Researcher: The target is a HigB family toxin from an Acinetobacter type II toxin-antitoxin system: MRLIGQGKLLTLKMVNSEIQSWLCSWVAEVKHAKWKSAEQVLEQYPLSAKEVSKGVFEFHIRDHTFSILLNINFTQSIAIIAEIKVRDHD

The starting design is an 82-residue minibinder: SLSFLNLPKEIVNVIEEMVKEAEKYLKSGKGKEYAEEKKILIIAIAEQYFPEEAVEKLKKMSIKEELKFVKKQIKKYRKANQ

Where do they meet?

Modeller: The binder's first two helices lie across the target's strands, around Arg2, Ile4, Asn71, Asn73, Ile78, Ile80 and Ala82, and reach Gln76 in a loop and Lys8 in a helix. All structures and effects here come from prediction, and none is confirmed by experiment. Each mutant is compared with the parent, meaning the best design up to that point.

Researcher: What happens with Glu10 to Met and Ile45 to Met together? Glu10, in helix 1, forms a salt bridge with the target's Arg2 and rests against its Gln76 and Ile78. Ile45, in helix 2, lies on the target's Ile80.

Modeller: Computed binding goes down sharply, and the mutant has no reliable placement on the target. It gives up both a charge pair and a branched hydrophobic side chain, so neither replacement can be blamed alone.

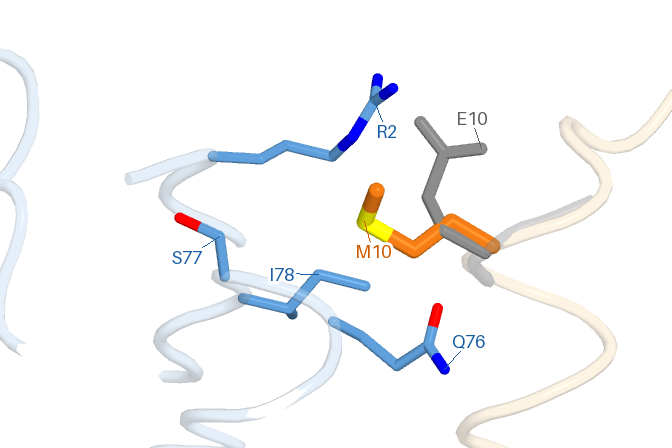
Glu10 to Met, superimposed on the parent's pose, with the old side chain gray, the new one orange, and target residues including Arg2, Gln76 and Ile78 blue. These views use one predicted model apiece and draw its polar contacts as dashes; a bond that most other predictions lack is treated as absent in the text.

Researcher: Glu17, in helix 1, hydrogen-bonds to the target's Asn73. What about Glu17 to Gln?

Modeller: Computed binding goes down. Glutamine still makes that hydrogen bond, so the contacts leave the drop unexplained. A charged carboxylate may simply be the better acceptor.

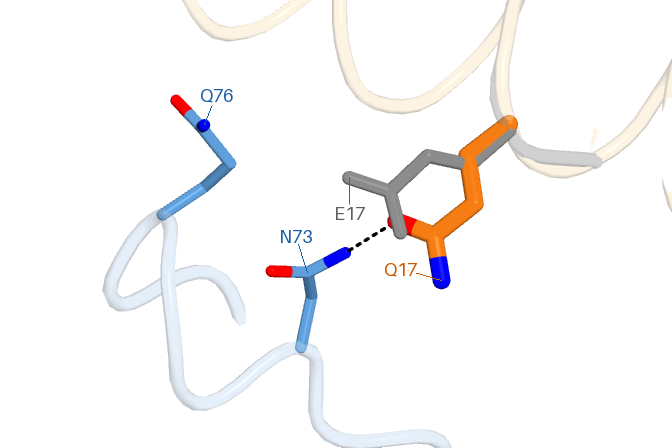
Glu17 to Gln beside the target's Asn73 and Gln76.

Researcher: And Leu2 to Ile with Glu37 to Trp? The binder's Leu2 is in a loop with no lasting hold on the target, while Glu37, in helix 2, grazes the target's Ser53, Val56 and Asn71.

Modeller: With this pair computed binding goes up, and the mutant becomes the parent. Trp37 settles against the target's Val56, Leu69 and Ala82, while Glu10 slips off Gln76 and Ile78. Ile2 stays out of the interface. An indole covering a hydrophobic patch is the likelier cause, though the replacements are not separated.

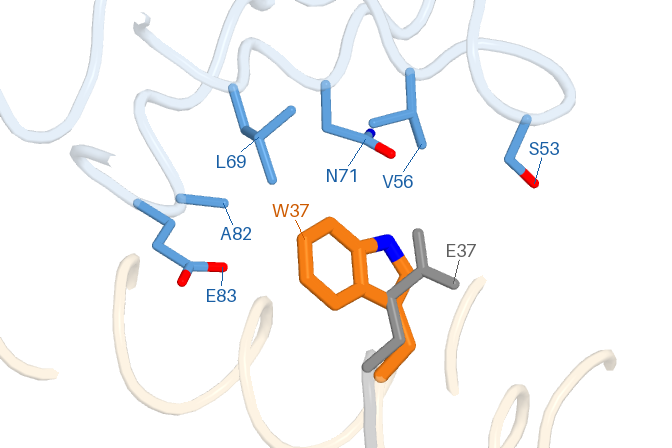
Glu37 to Trp near the target's Val56, Leu69, Asn71 and Ala82.

Researcher: Ala44, in helix 2, sits just within reach of the target's Ile4, Lys8, Ile80 and Ile81. How does Ala44 to Gly fare?

Modeller: Computed binding goes down steeply, and the prediction cannot settle on a pose. The methyl group may fill a small space, and glycine also tends to loosen a helix.

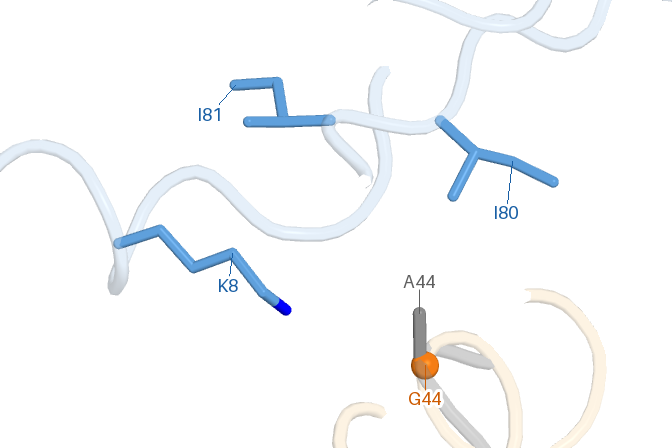
Ala44 to Gly, superimposed on the parent's pose, near the target's Lys8, Ile80 and Ile81.

Researcher: Take Met18 to Asn with Trp37 to Lys. Met18, in helix 1, brushes the target's Asn71 and Ile80, and Trp37 covers its Val56, Leu69 and Ala82.

Modeller: Here computed binding goes down. Neither new residue keeps hold of the target, although the binder's Glu10 regains Gln76 and its Tyr49 gains a hydrogen bond to Arg2. Lost hydrophobic cover probably matters, but either replacement could be responsible.

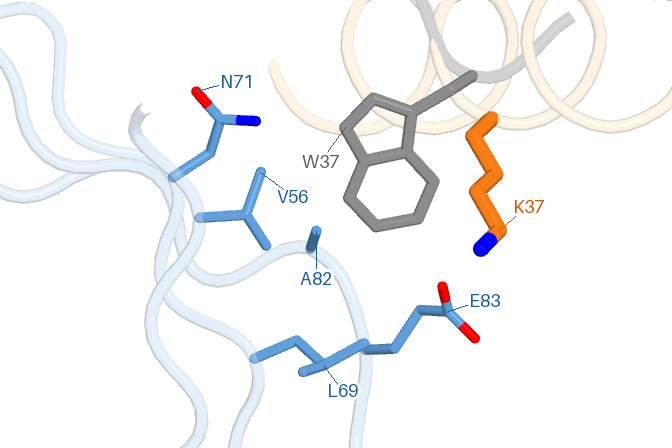
Trp37 to Lys near the target's Val56, Leu69 and Ala82.

Researcher: In this parent, Glu10 only skims the target's Arg2, Gln76 and Ile78. What does Glu10 to His do?

Modeller: It sends computed binding far down, leaving the complex uncertain. Such light contacts hardly account for that. Perhaps the imidazole ring fits awkwardly beside the target's Arg2.

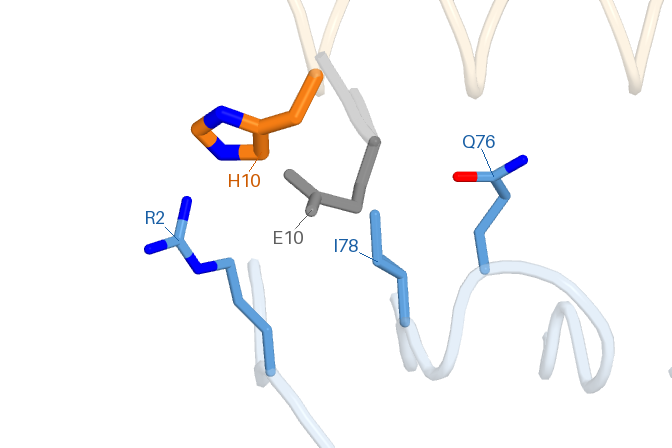
Glu10 to His beside the target's Arg2, Gln76 and Ile78.

Researcher: What about Ala44 to Leu, where alanine lightly meets the target's Ile4, Lys8, Ile80 and Ile81?

Modeller: Computed binding goes down by a wide margin. Leucine reaches the target's Ile80 and Ala82, but the binder's Ile11 loses Ile4 and its Glu47 loses a salt bridge to Lys8. The extra bulk seems to lever the binder out of place. Taken with glycine, this suggests a space sized for a methyl group.

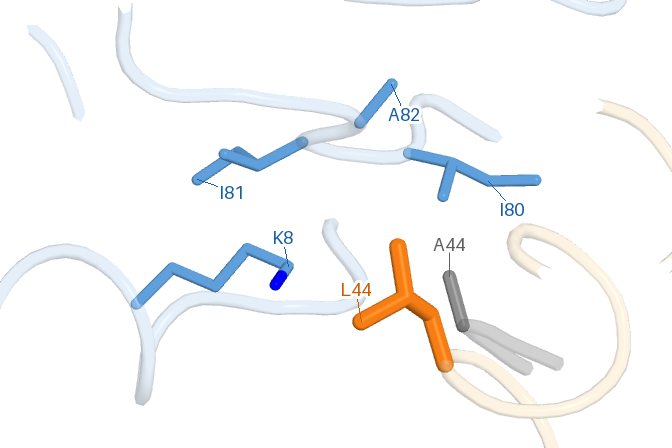
Ala44 to Leu near the target's Lys8, Ile80, Ile81 and Ala82.

Researcher: Leu41, in helix 2, leans on the target's Asn71. How about Leu41 to Phe?

Modeller: Computed binding goes down. The ring spreads over the target's Val56, Leu69, Leu70, Asn71, Ile80 and Ala82, and the binder picks up contacts with Val52, Ser53 and, through Glu10, Ile78. However, its Ile11 leaves Ile78, Trp37 leaves Ala82 and Tyr49 leaves Ile4. The broader contact apparently costs the fit elsewhere.

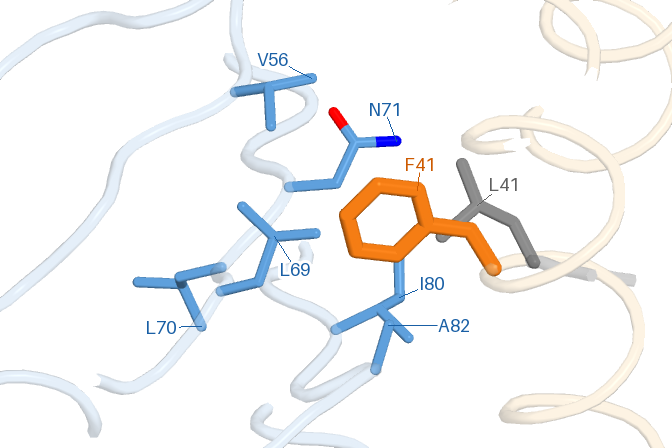
Leu41 to Phe among the target's Val56, Leu69, Asn71, Ile80 and Ala82.

Researcher: Gln48, in helix 2, lies against the target's Ile4 and hydrogen-bonds to the backbone of its Gly5. What comes of Gln48 to Trp?

Modeller: Computed binding goes down heavily, and no dependable pose emerges. An indole is probably too large so close to the target's backbone, and unlikely to reproduce the hydrogen bond.

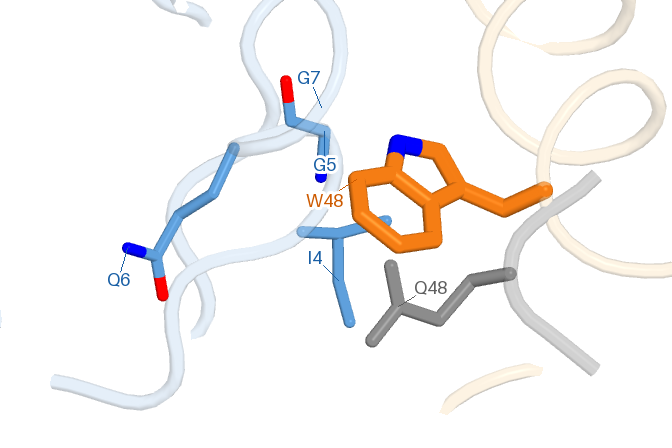
Gln48 to Trp beside the target's Ile4, Gly5, Gln6 and Gly7.

Researcher: And Leu41 to Gln, at the position facing the target's Asn71?

Modeller: That takes computed binding down. Glutamine stays against Asn71 and adds a hydrogen bond to it, but burying an amide near the target's Ile80 and Ala82 may cost more than the bond returns. Together with phenylalanine, it points to a medium-sized aliphatic side chain here.

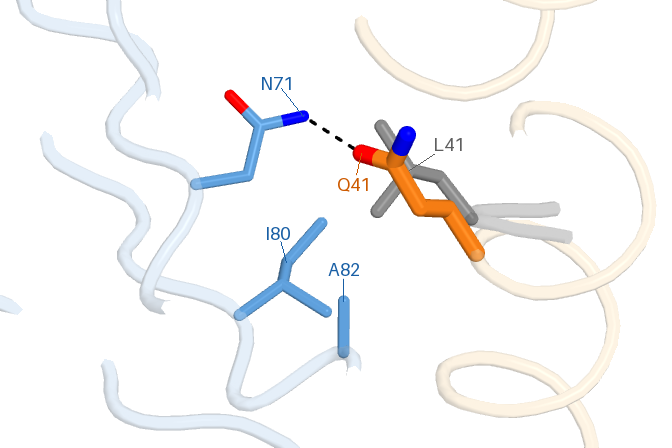
Leu41 to Gln near the target's Asn71, Ile80 and Ala82.

Researcher: Gln48 to Asn shortens the side chain that meets the target's Ile4 and Gly5 backbone. What is the effect?

Modeller: Computed binding goes down. Asparagine keeps the Ile4 contact, and the binder's Glu10 picks up Ile78, but the hydrogen bond to Gly5 disappears. That loss is the likely reason.

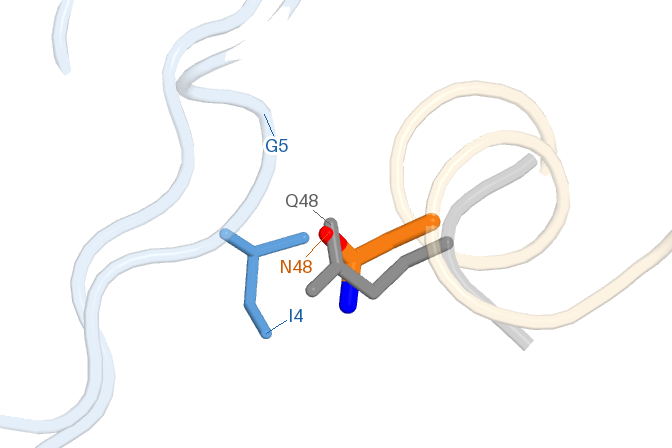
Gln48 to Asn beside the target's Ile4 and Gly5.

Researcher: Glu47, in helix 2, forms a salt bridge with the target's Lys8. What about Glu47 to Gln?

Modeller: Down goes computed binding, and by a lot, with the binder's position left in doubt. Glutamine has nearly the same shape but no charge, which suggests the pairing with Lys8 helps anchor the binder.

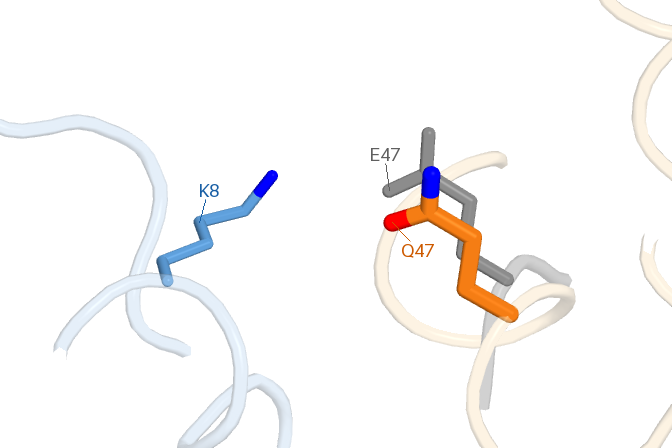
Glu47 to Gln opposite the target's Lys8.

Researcher: How does Gln48 to Asp do, given glutamine's contacts with the target's Ile4 and Gly5 backbone?

Modeller: Computed binding goes up, making this mutant the parent, with Ile2 and Trp37 retained. Aspartate keeps both the Ile4 contact and the hydrogen bond, so the contacts alone do not explain the gain. Asparagine is the same length yet loses the bond, so the carboxylate may be the key, plausibly as a better acceptor for a backbone NH.

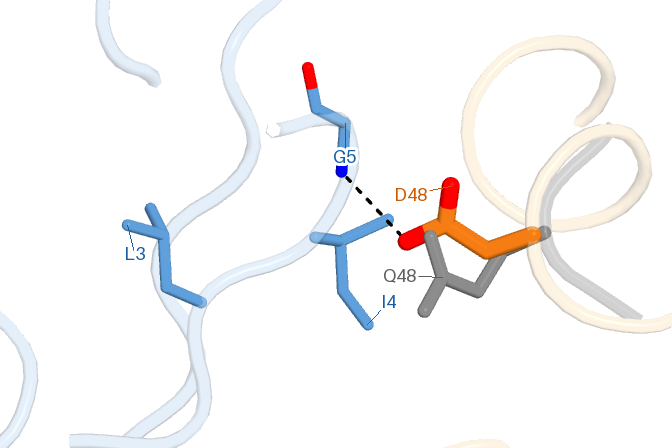
Gln48 to Asp beside the target's Leu3, Ile4 and Gly5.

Researcher: Consider Glu47 to Ser with Asp48 to Tyr. The old residues hold the target's Lys8 and its Ile4 and Gly5, respectively.

Modeller: Computed binding goes down sharply, without a trustworthy pose. The shares cannot be separated, but the result fits the earlier losses from neutralizing position 47 and from putting a large ring at 48.

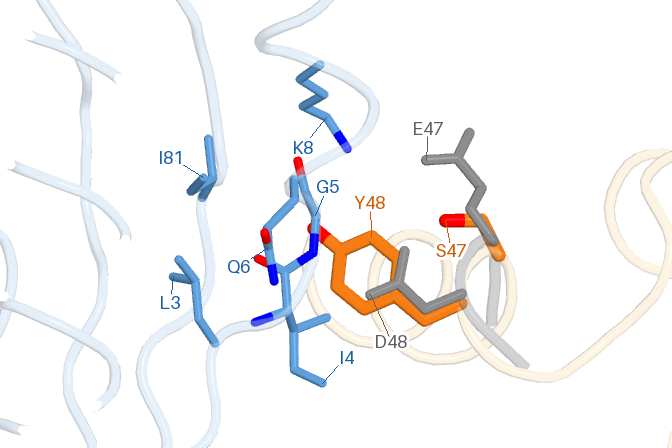
Glu47 to Ser and Asp48 to Tyr, superimposed on the parent's pose, near the target's Ile4, Gly5 and Lys8.

Researcher: What about Asp48 to Gly by itself, at that same contact with the target's Ile4 and Gly5?

Modeller: Computed binding goes a long way down, and the docking becomes uncertain. Glycine has no side chain to meet Ile4 or bond to Gly5, and it may weaken the helix. Merely avoiding bulk seems insufficient here.

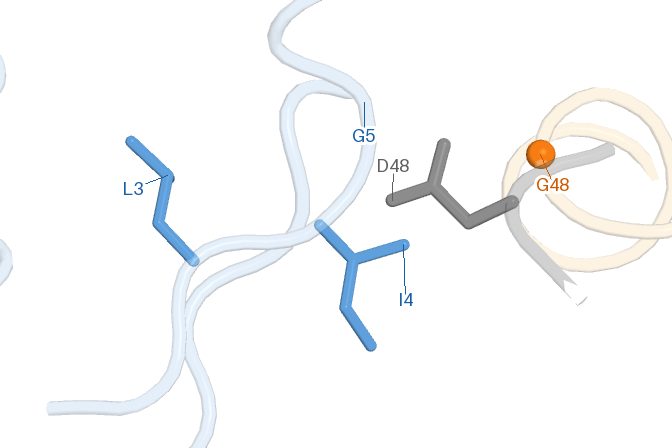
Asp48 to Gly beside the target's Leu3, Ile4 and Gly5.

Researcher: In the current parent, Glu10 forms its salt bridge with the target's Arg2. What happens with Glu10 to Pro?

Modeller: Computed binding holds about level, and the parent stays, keeping Glu10. Proline lacks the salt bridge and only grazes the target's Gln76 and Ile78, so that charge pair looks dispensable. Proline is compact and often tolerated near the start of a helix. The earlier drop with histidine may therefore reflect shape more than lost charge, though it arose in a different parent.

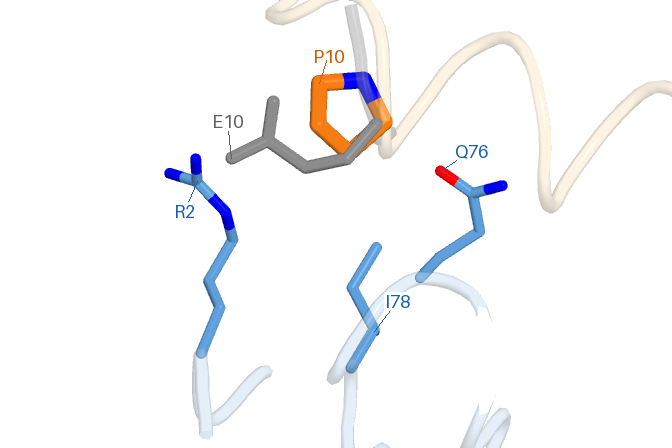
Glu10 to Pro near the target's Arg2, Gln76 and Ile78.

Researcher: Glu66, in helix 4, makes no persistent contact with the target. What does Glu66 to Phe do?

Modeller: Computed binding goes up, and this mutant takes over as the parent. Phenylalanine does not engage the target either, so the contacts offer no explanation. An indirect effect through the binder's fold or overall charge is possible.

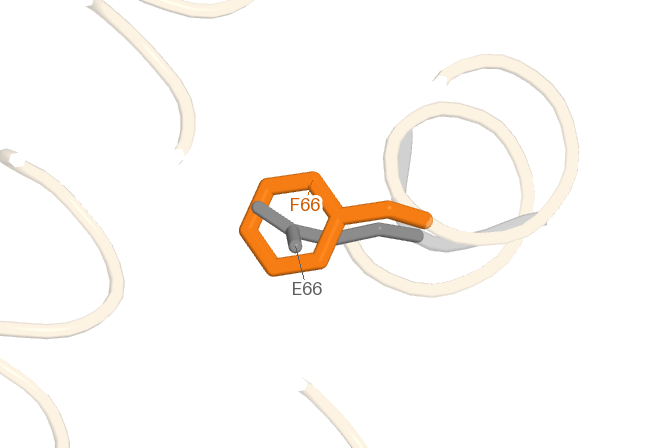
Glu66 to Phe, with no target residue near enough to be drawn.

Researcher: And Val14 to Ile with Asp48 to Thr? Val14, in helix 1, nestles against the target's Asn73, Gln76 and Ile78, while Asp48 meets its Ile4 and Gly5.

Modeller: For this pair computed binding goes down steeply, and no pose is well supported. Isoleucine might crowd a snug site, and threonine removes the carboxylate beside Gly5. Either could cause the drop.

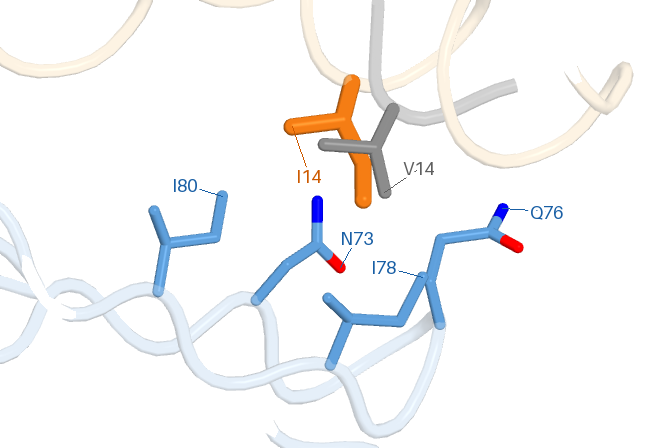
Val14 to Ile near the target's Asn73, Gln76, Ile78 and Ile80.

Researcher: Which design is best overall?

Modeller: The one carrying Leu2 to Ile, Glu37 to Trp, Gln48 to Asp and Glu66 to Phe. Its computed binding is far above that of the starting design, and its interface is predicted with confidence. Its sequence is: SISFLNLPKEIVNVIEEMVKEAEKYLKSGKGKEYAEWKKILIIAIAEDYFPEEAVEKLKKMSIKEFLKFVKKQIKKYRKANQ

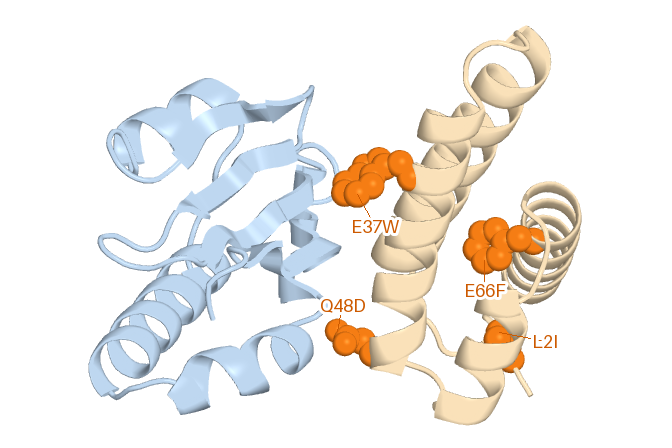
The whole final complex, with the target pale blue, the binder pale orange, and side chains that differ from the start as orange spheres.

Researcher: What does this target want from a binder?

Modeller: The predictions favor a close-fitting hydrophobic face with acidic side chains at its edge. The binder's Ile11, Val14, Ile45 and Tyr49 cover the target's Ile4, Ile78 and Ile80, though none is varied alone. Alanine is preferred at 44 and leucine at 41, against the target's Asn71. Tryptophan suits 37, where it ends up on the target's Ala82, but that evidence comes from paired replacements.

For polar contacts, they favor Glu47 opposite the target's Lys8, Asp48 at its Gly5 backbone and Glu17 at its Asn73. The binder's salt bridge from Glu10 to Arg2 appears optional, and Phe66 helps for no visible reason.

They disfavor neutral amides in place of the acids at 17, 47 and 48, glycine at 44 or 48, extra bulk at 41, 44 or 48, glutamine at 41 and histidine at 10. An added contact can still lower computed binding, especially when the neighbouring residues lose theirs.